# Side-chain changes in a minibinder against a PRC-barrel protein

The target is a PRC-barrel domain-containing protein from Bacillaceae.

Target sequence: MGDYIVNQAGAKIYRDINKHQLLNIPVLQSDEEVGVVYEVLSVGSLGLNRDHIITVKKQDQVVAYRLPNDLSGWAEHVQLFSYQGKKVFPSKVEFGNLNNENYAHIY

Starting binder sequence: SKLEKLKSELIKALNLFTVLKEEIGISSSDARRLRKIIIKIVRRGKITKSEARFLAKYLKKFAKEEKEFEELAAEMDDEEIYKLVN

Predicted structure:
């Protein structure tokens, strides 16, 4: 009974959701600015509260982050398509904040 | 305001456009252009008539896949978008 499991993408997933850092999403300052881009390997849910976790490839590591709640709709859509057999990941995904709302843009 | 409503709806559409790329038939190049136009509108930049037509075209395609945006697409043709933003 370990403190964590390793998911299919290779990230450590802890039973305690709070051990995962919240994904850092920059606020865009101009229309020429690009948000932060990650290579996203998967999106999943963790625990009884349906908290969403993304798994990203970061340099030489695979890391899981918590998603902010305002991206739950996006997370549910991509999970639904993946469940239906659509290959959504791996993909490069840009995250940014515009007008106090987070967005996710799959390249 | 009507402009602020448009901005909020466009950010929501931006999240869903990318998930629905194959369904709406948008290339990666066009998706990047669409993103830039949406960001320009949200940040109160001016857009061209061509950009307004481009946005209106893809909003209509998006609305065919997502019923919650049918009203937006019906209210916001290229001329209305151009006037409202500029």
């Amino acid at each position: 009974m370990g403190d964590y499991i390793v998911n299919q993408a290779g990230a450590k997933i802890y039973r305690d959701i709070n051990k995962h850092q919240l994904l850092n999403i920059p606020v865009l300052q101009s229309d020429e600015e690009v948000g932060v881009v990650y290579e996203v390997l998967s999106v999943g849910s963790l625990g009884l509260n349906r908290d969403h976790i993304i798994t990203v490839k970061k340099q030489d590591q695979v890391v899981a982050y918590r998603l902010p709640n305002d991206l739950s709709g996006w997370a549910e859509h991509v999970q639904l398509f993946s469940y239906q057999g659509k290959k959504v990941f791996p993909s490069k995904v840009e995250f940014g904040n515009l007008n106090n709302e987070n967005y996710a843009h799959i390249y | 305001s009507k402009l602020e409503k448009l901005k909020s709806e466009l950010i929501k559409a931006l999240n869903l456009f990318t998930v629905l790329k194959e369904e709406i038939g948008i290339s990666s190049s066009d998706a990047r252009r669409l993103r830039k136009i949406i960001i320009k509108i949200v940040r109160r930049g001016k857009i061209t008539k061509s950009e307004a037509r481009f946005l209106a075209k893809y909003l209509k395609k998006f609305a065919k896949e997502e019923k919650e945006f049918e009203e937006l697409a019906a209210e916001m043709d290229d001329e209305e978008i151009y006037k409202l933003v500029n």

All structures and outcomes described here are computational predictions, not measurements.

## E9→K and T18→S

The E9→K, T18→S variant of the binder is predicted to gain a great deal of affinity. Both positions lie in the binder's first helix. Residue 9 has no steady target contact in either form, while S18, like the threonine, rests against the target's H105 and I106 and hydrogen-bonds to the I106 backbone. Elsewhere, binder E23 meets target F81, and binder R44 forms a salt bridge with target D31. Neither change can be credited alone, and both are carried forward.

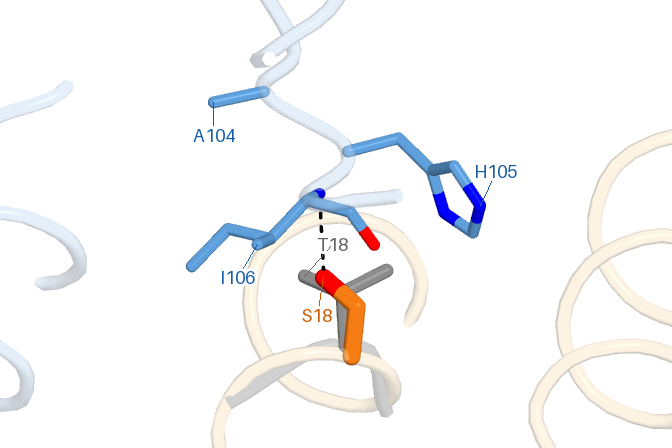
T18→S beside target A104, H105 and I106, with the old side chain gray, the new one orange and target residues blue. Throughout, dashed lines are the polar contacts of just the one model drawn; the text follows the consensus of the predictions, so the two can differ.

## S8→Y and N15→I

Once S8→Y and N15→I are made, the binder is expected to grip the target far more loosely than the running best does. In the first helix, S8 donates a hydrogen bond to target E101, while N15 lies against target W74 and Y103 and bonds to the A104 backbone. The variant cannot be placed reliably, so its contacts are unknown. Isoleucine's side chain cannot hydrogen-bond and tyrosine is much larger than serine, so either change could be responsible.

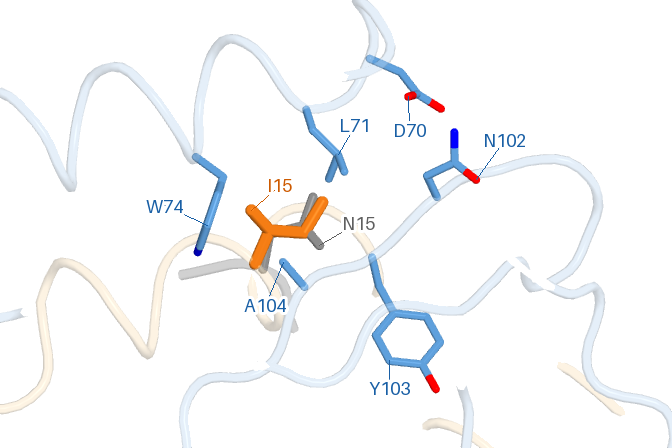
N15→I, with the variant laid onto the earlier pose, near target W74, Y103 and A104.

## K7→R and R43→N

The modelled interaction made by the K7→R, R43→N variant loses strength against the running best. First-helix residue 7 stays free of lasting target contacts. R43, in the second helix, stretches along the target's L28–D31 loop to L98 and bonds to the backbone of L28 and Q29. Asparagine reaches only S30, bonding to its backbone, and the binder's E23 and R44 lose their contacts with F81 and D31. Reduced coverage of the loop is a plausible cause, though R43→N is not isolated.

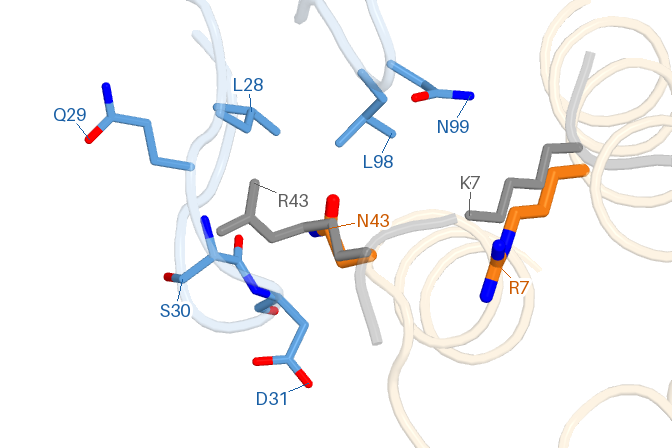
The R43→N, K7→R design, shown with target L28–D31, L98 and N99.

## L14→I and R43→L

The L14→I, R43→L variant is predicted to be a much stronger binder than the running best. First-helix I14 touches target Y103 just as leucine does. L43 gives up arginine's backbone hydrogen bonds and its contact with D31 but still sits against target L28, Q29, S30 and L98, and binder R32 gains contact with target H105. A compact hydrophobic side chain may suit the two target leucines, although I14 could also contribute. Both changes join the running best.

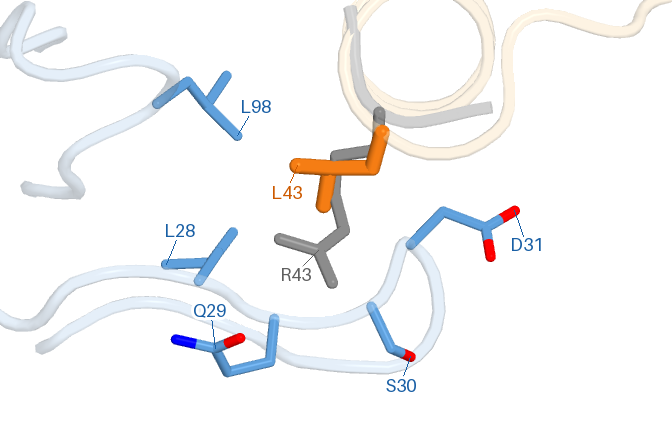
R43→L among target L28–D31 and L98.

## I14→W and L43→F

With I14→W and L43→F, predicted affinity is diminished versus the running best. W14 keeps target Y103 and adds a hydrogen bond to H105, while F43 adds D31 to leucine's partners. Some other contacts appear, but binder I11, N15 and R32 lose touch with target E101, W74 and H105, respectively. One or both rings may disturb the surrounding fit.

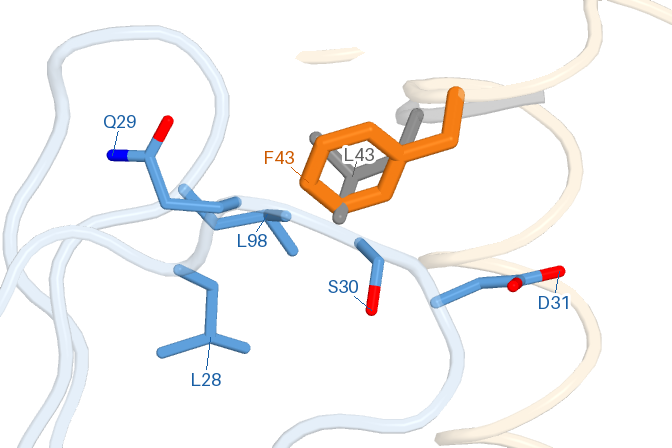
L43→F beside target L28–D31 and L98.

## V42→L

The V42→L variant loses affinity in the prediction. Second-helix V42 nestles against N99 in a target loop, whereas L42 holds that residue only through a backbone hydrogen bond. Binder I39 gains target Y103, but E101 loses its hydrogen bond from binder S8 and its salt bridge from binder K12. The longer side chain may shift how both helices sit.

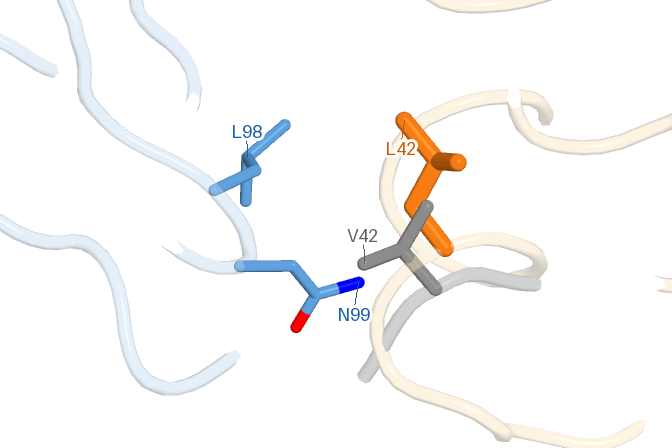
V42→L next to target L98 and N99.

## I11→W

Once I11→W is made, the binder is expected to hold the target far more loosely than the running best does. First-helix I11 lies against the target's strand residues L98 and E101. Tryptophan hydrogen-bonds to E101 but leaves L98, and the binder loses the S8 and K12 links to E101 and the I14 contact with Y103. New bonds from binder R32 to target E94 and Y107 do not compensate. The indole is probably too bulky for this site.

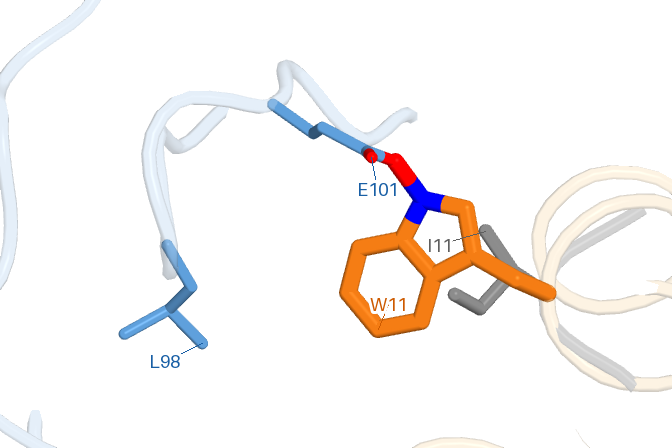
I11→W near target L98 and E101, with the old binder laid onto the new pose.

## L20→T and R44→Q

The computed interaction of the L20→T, R44→Q variant keeps roughly the strength of the running best. First-helix T20 retains leucine's contact with F81 on a target helix. In the second helix, Q44 replaces the salt bridge to target D31 with a hydrogen bond. Binder K21 loses its bond to the I106 backbone and R32 leaves H105, at little apparent cost. Neither change is kept.

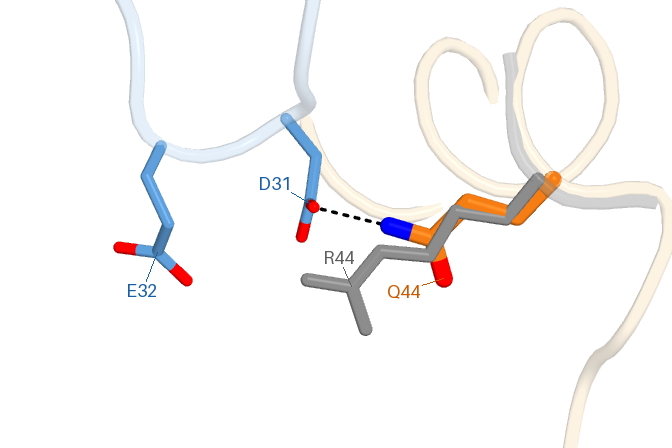
R44→Q beside target D31 and E32.

## R44→Q

The variant with R44→Q alone is predicted to bind much as the running best does. Glutamine again hydrogen-bonds to target D31, so a neutral polar partner seems to serve as well as a charged one. This also suggests that L20→T has little effect in the previous design. R44 stays.

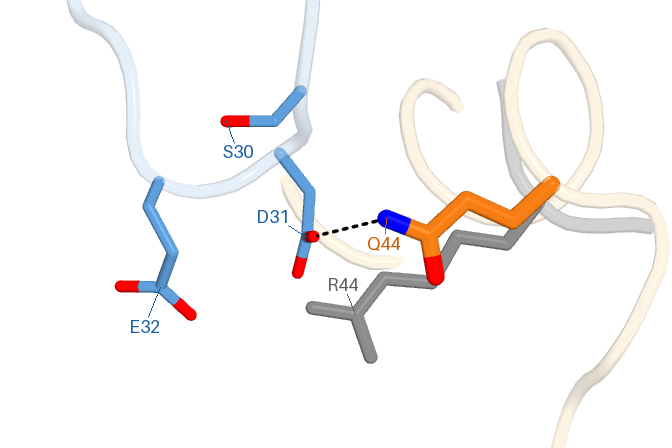
R44→Q with target S30, D31 and E32.

## I11→T

With I11→T, predicted affinity is retained from the running best. Threonine keeps the contact with target L98 while dropping that with E101. It is β-branched like isoleucine, and the contrast with tryptophan suggests that compact shape matters more here than hydrophobicity. The binder keeps I11.

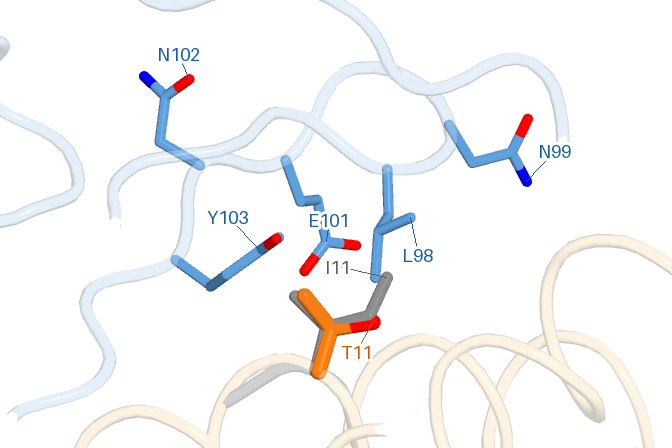
I11→T near target L98, N99 and E101–Y103.

## L43→W

The L43→W variant is predicted to lose affinity. Tryptophan trades target L28 for D31 while keeping Q29, S30 and L98. Binder V42 gains L98, but the backbone of binder V19 loses its hydrogen bond to target K86. Together with the F43 design, this suggests that aromatic bulk fits the loop less well than leucine.

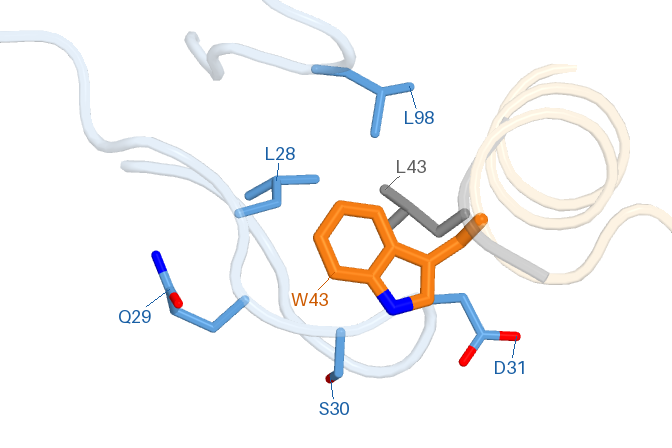
L43→W against target L28–D31 and L98.

## K21→R

Once K21→R is made, the binder is expected to grip about as tightly as the running best does. From the first helix, either side chain hydrogen-bonds to the backbone of I106 and Y107 at the target's C-terminus. Both are long, flexible donors and appear interchangeable. K21 remains.

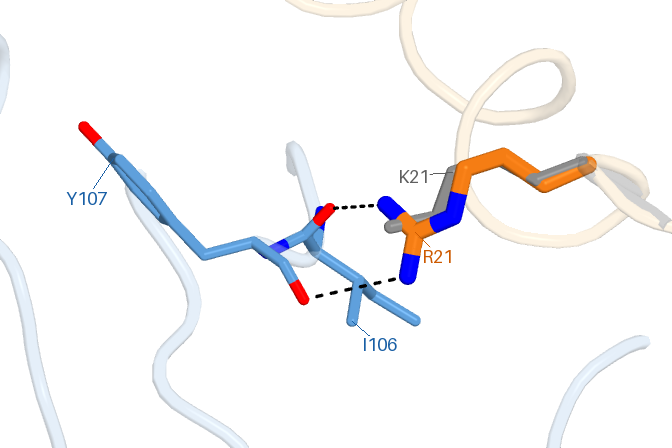
K21→R beside target I106 and Y107.

## E23→K

The modelled interaction of the E23→K variant roughly matches the running best in strength. Reversing this first-helix charge removes the salt bridge with target K86, and binder V19 loses its backbone bond to K86 while gaining contact with H77. Residue 23 still touches target F81. The salt bridge seems dispensable, but the change is not adopted.

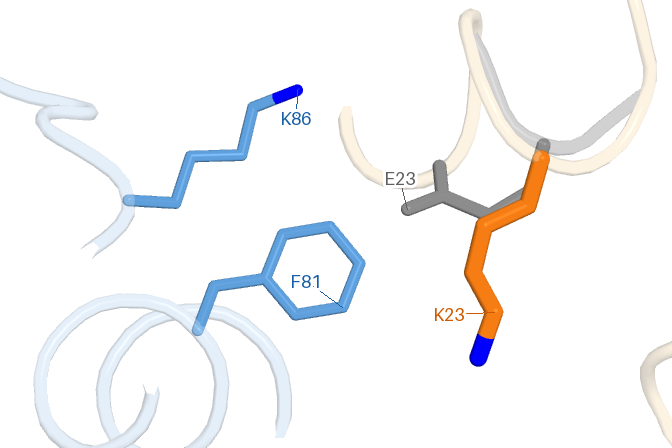
E23→K near target F81 and K86.

## R35→K

The R35→K variant is predicted to be a stronger binder than the running best. In the second helix, lysine and arginine both lie against the target's strand residues E94 and H105 and form a salt bridge with E94. The contacts therefore do not explain the gain, though lysine's smaller charged group may fit more easily. K35 is carried forward.

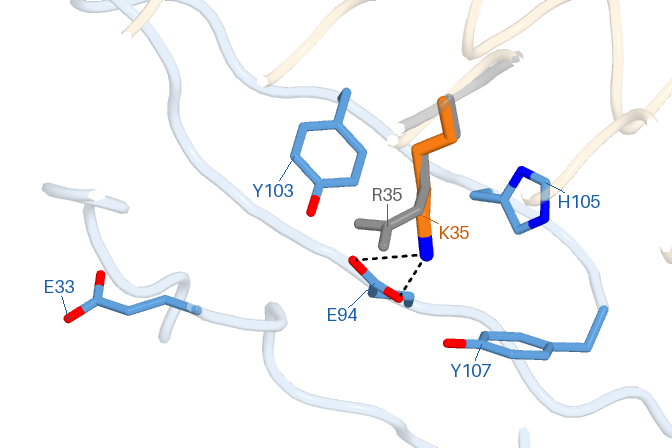
R35→K among target E33, E94, Y103, H105 and Y107.

## K35→R and K40→R

With K35→R and K40→R, computed affinity falls below that of the running best. R35 keeps E94 and H105 and adds a hydrogen bond to the target's E33 backbone. Second-helix K40 only touches target D31, whereas R40 also forms a salt bridge with it. Meanwhile binder R44 loses its own bridge to D31, L43 leaves L28 and R32 leaves Y107. Given the preceding design, the return to R35 is the likelier cause.

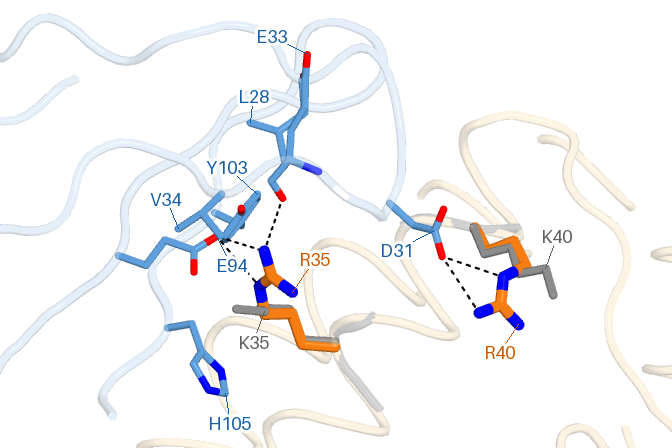
K35→R and K40→R with target L28, D31, E33, E94 and H105.

## K40→R

The K40→R variant keeps its predicted affinity relative to the running best. R40 again bridges to target D31, and binder E4 gains a hydrogen bond to target N99, without evident benefit. This supports attributing the previous loss to K35→R. K40 is retained.

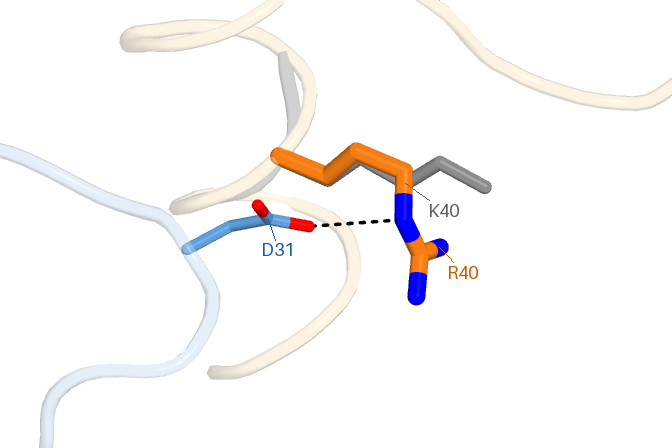
K40→R beside target D31.

## What the target wants from a binder

The overall best design carries E9→K, L14→I, T18→S, R35→K and R43→L. It has a confidently modelled interface and is predicted to bind far more strongly than the starting binder.

Its sequence: SKLEKLKSKLIKAINLFSVLKEEIGISSSDARRLKKIIIKIVLRGKITKSEARFLAKYLKKFAKEEKEFEELAAEMDDEEIYKLVN

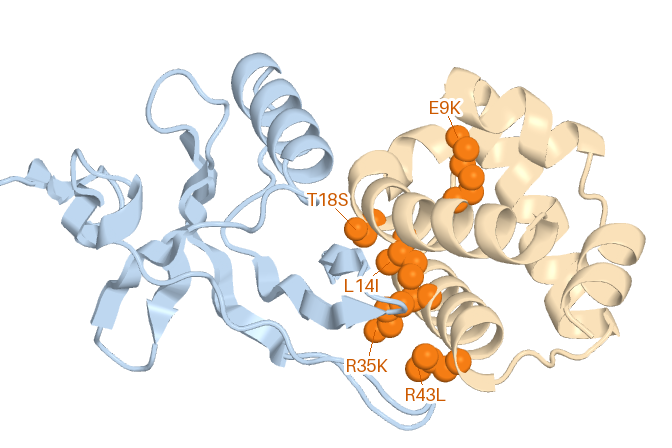
The whole final complex, with the target pale blue, the binder pale orange and side chains that differ from the start as orange spheres.

The predictions favor a first helix that follows the target's strand residues from L98 to I106. It offers polar S8 and K12 to E101, a compact isoleucine or threonine at 11 to L98, and I14 to Y103. N15, S18 and a lysine or arginine at 21 hydrogen-bond to exposed target backbone, while L16, V19 and L20 cover the helix bearing H77, V78 and F81. The preferences at 8, 14, 15 and 18 rest only on paired changes.

On the second helix, the predictions favor lysine over arginine at 35, facing E94, valine at 42 against N99, and leucine at 43 beside L28 and L98. The salt bridges from positions 23 and 44 appear optional, and another from 40 adds nothing evident. The main thing to avoid is extra bulk at 11, 42 and 43, where larger replacements for these aliphatic residues lower predicted affinity even when they make new contacts.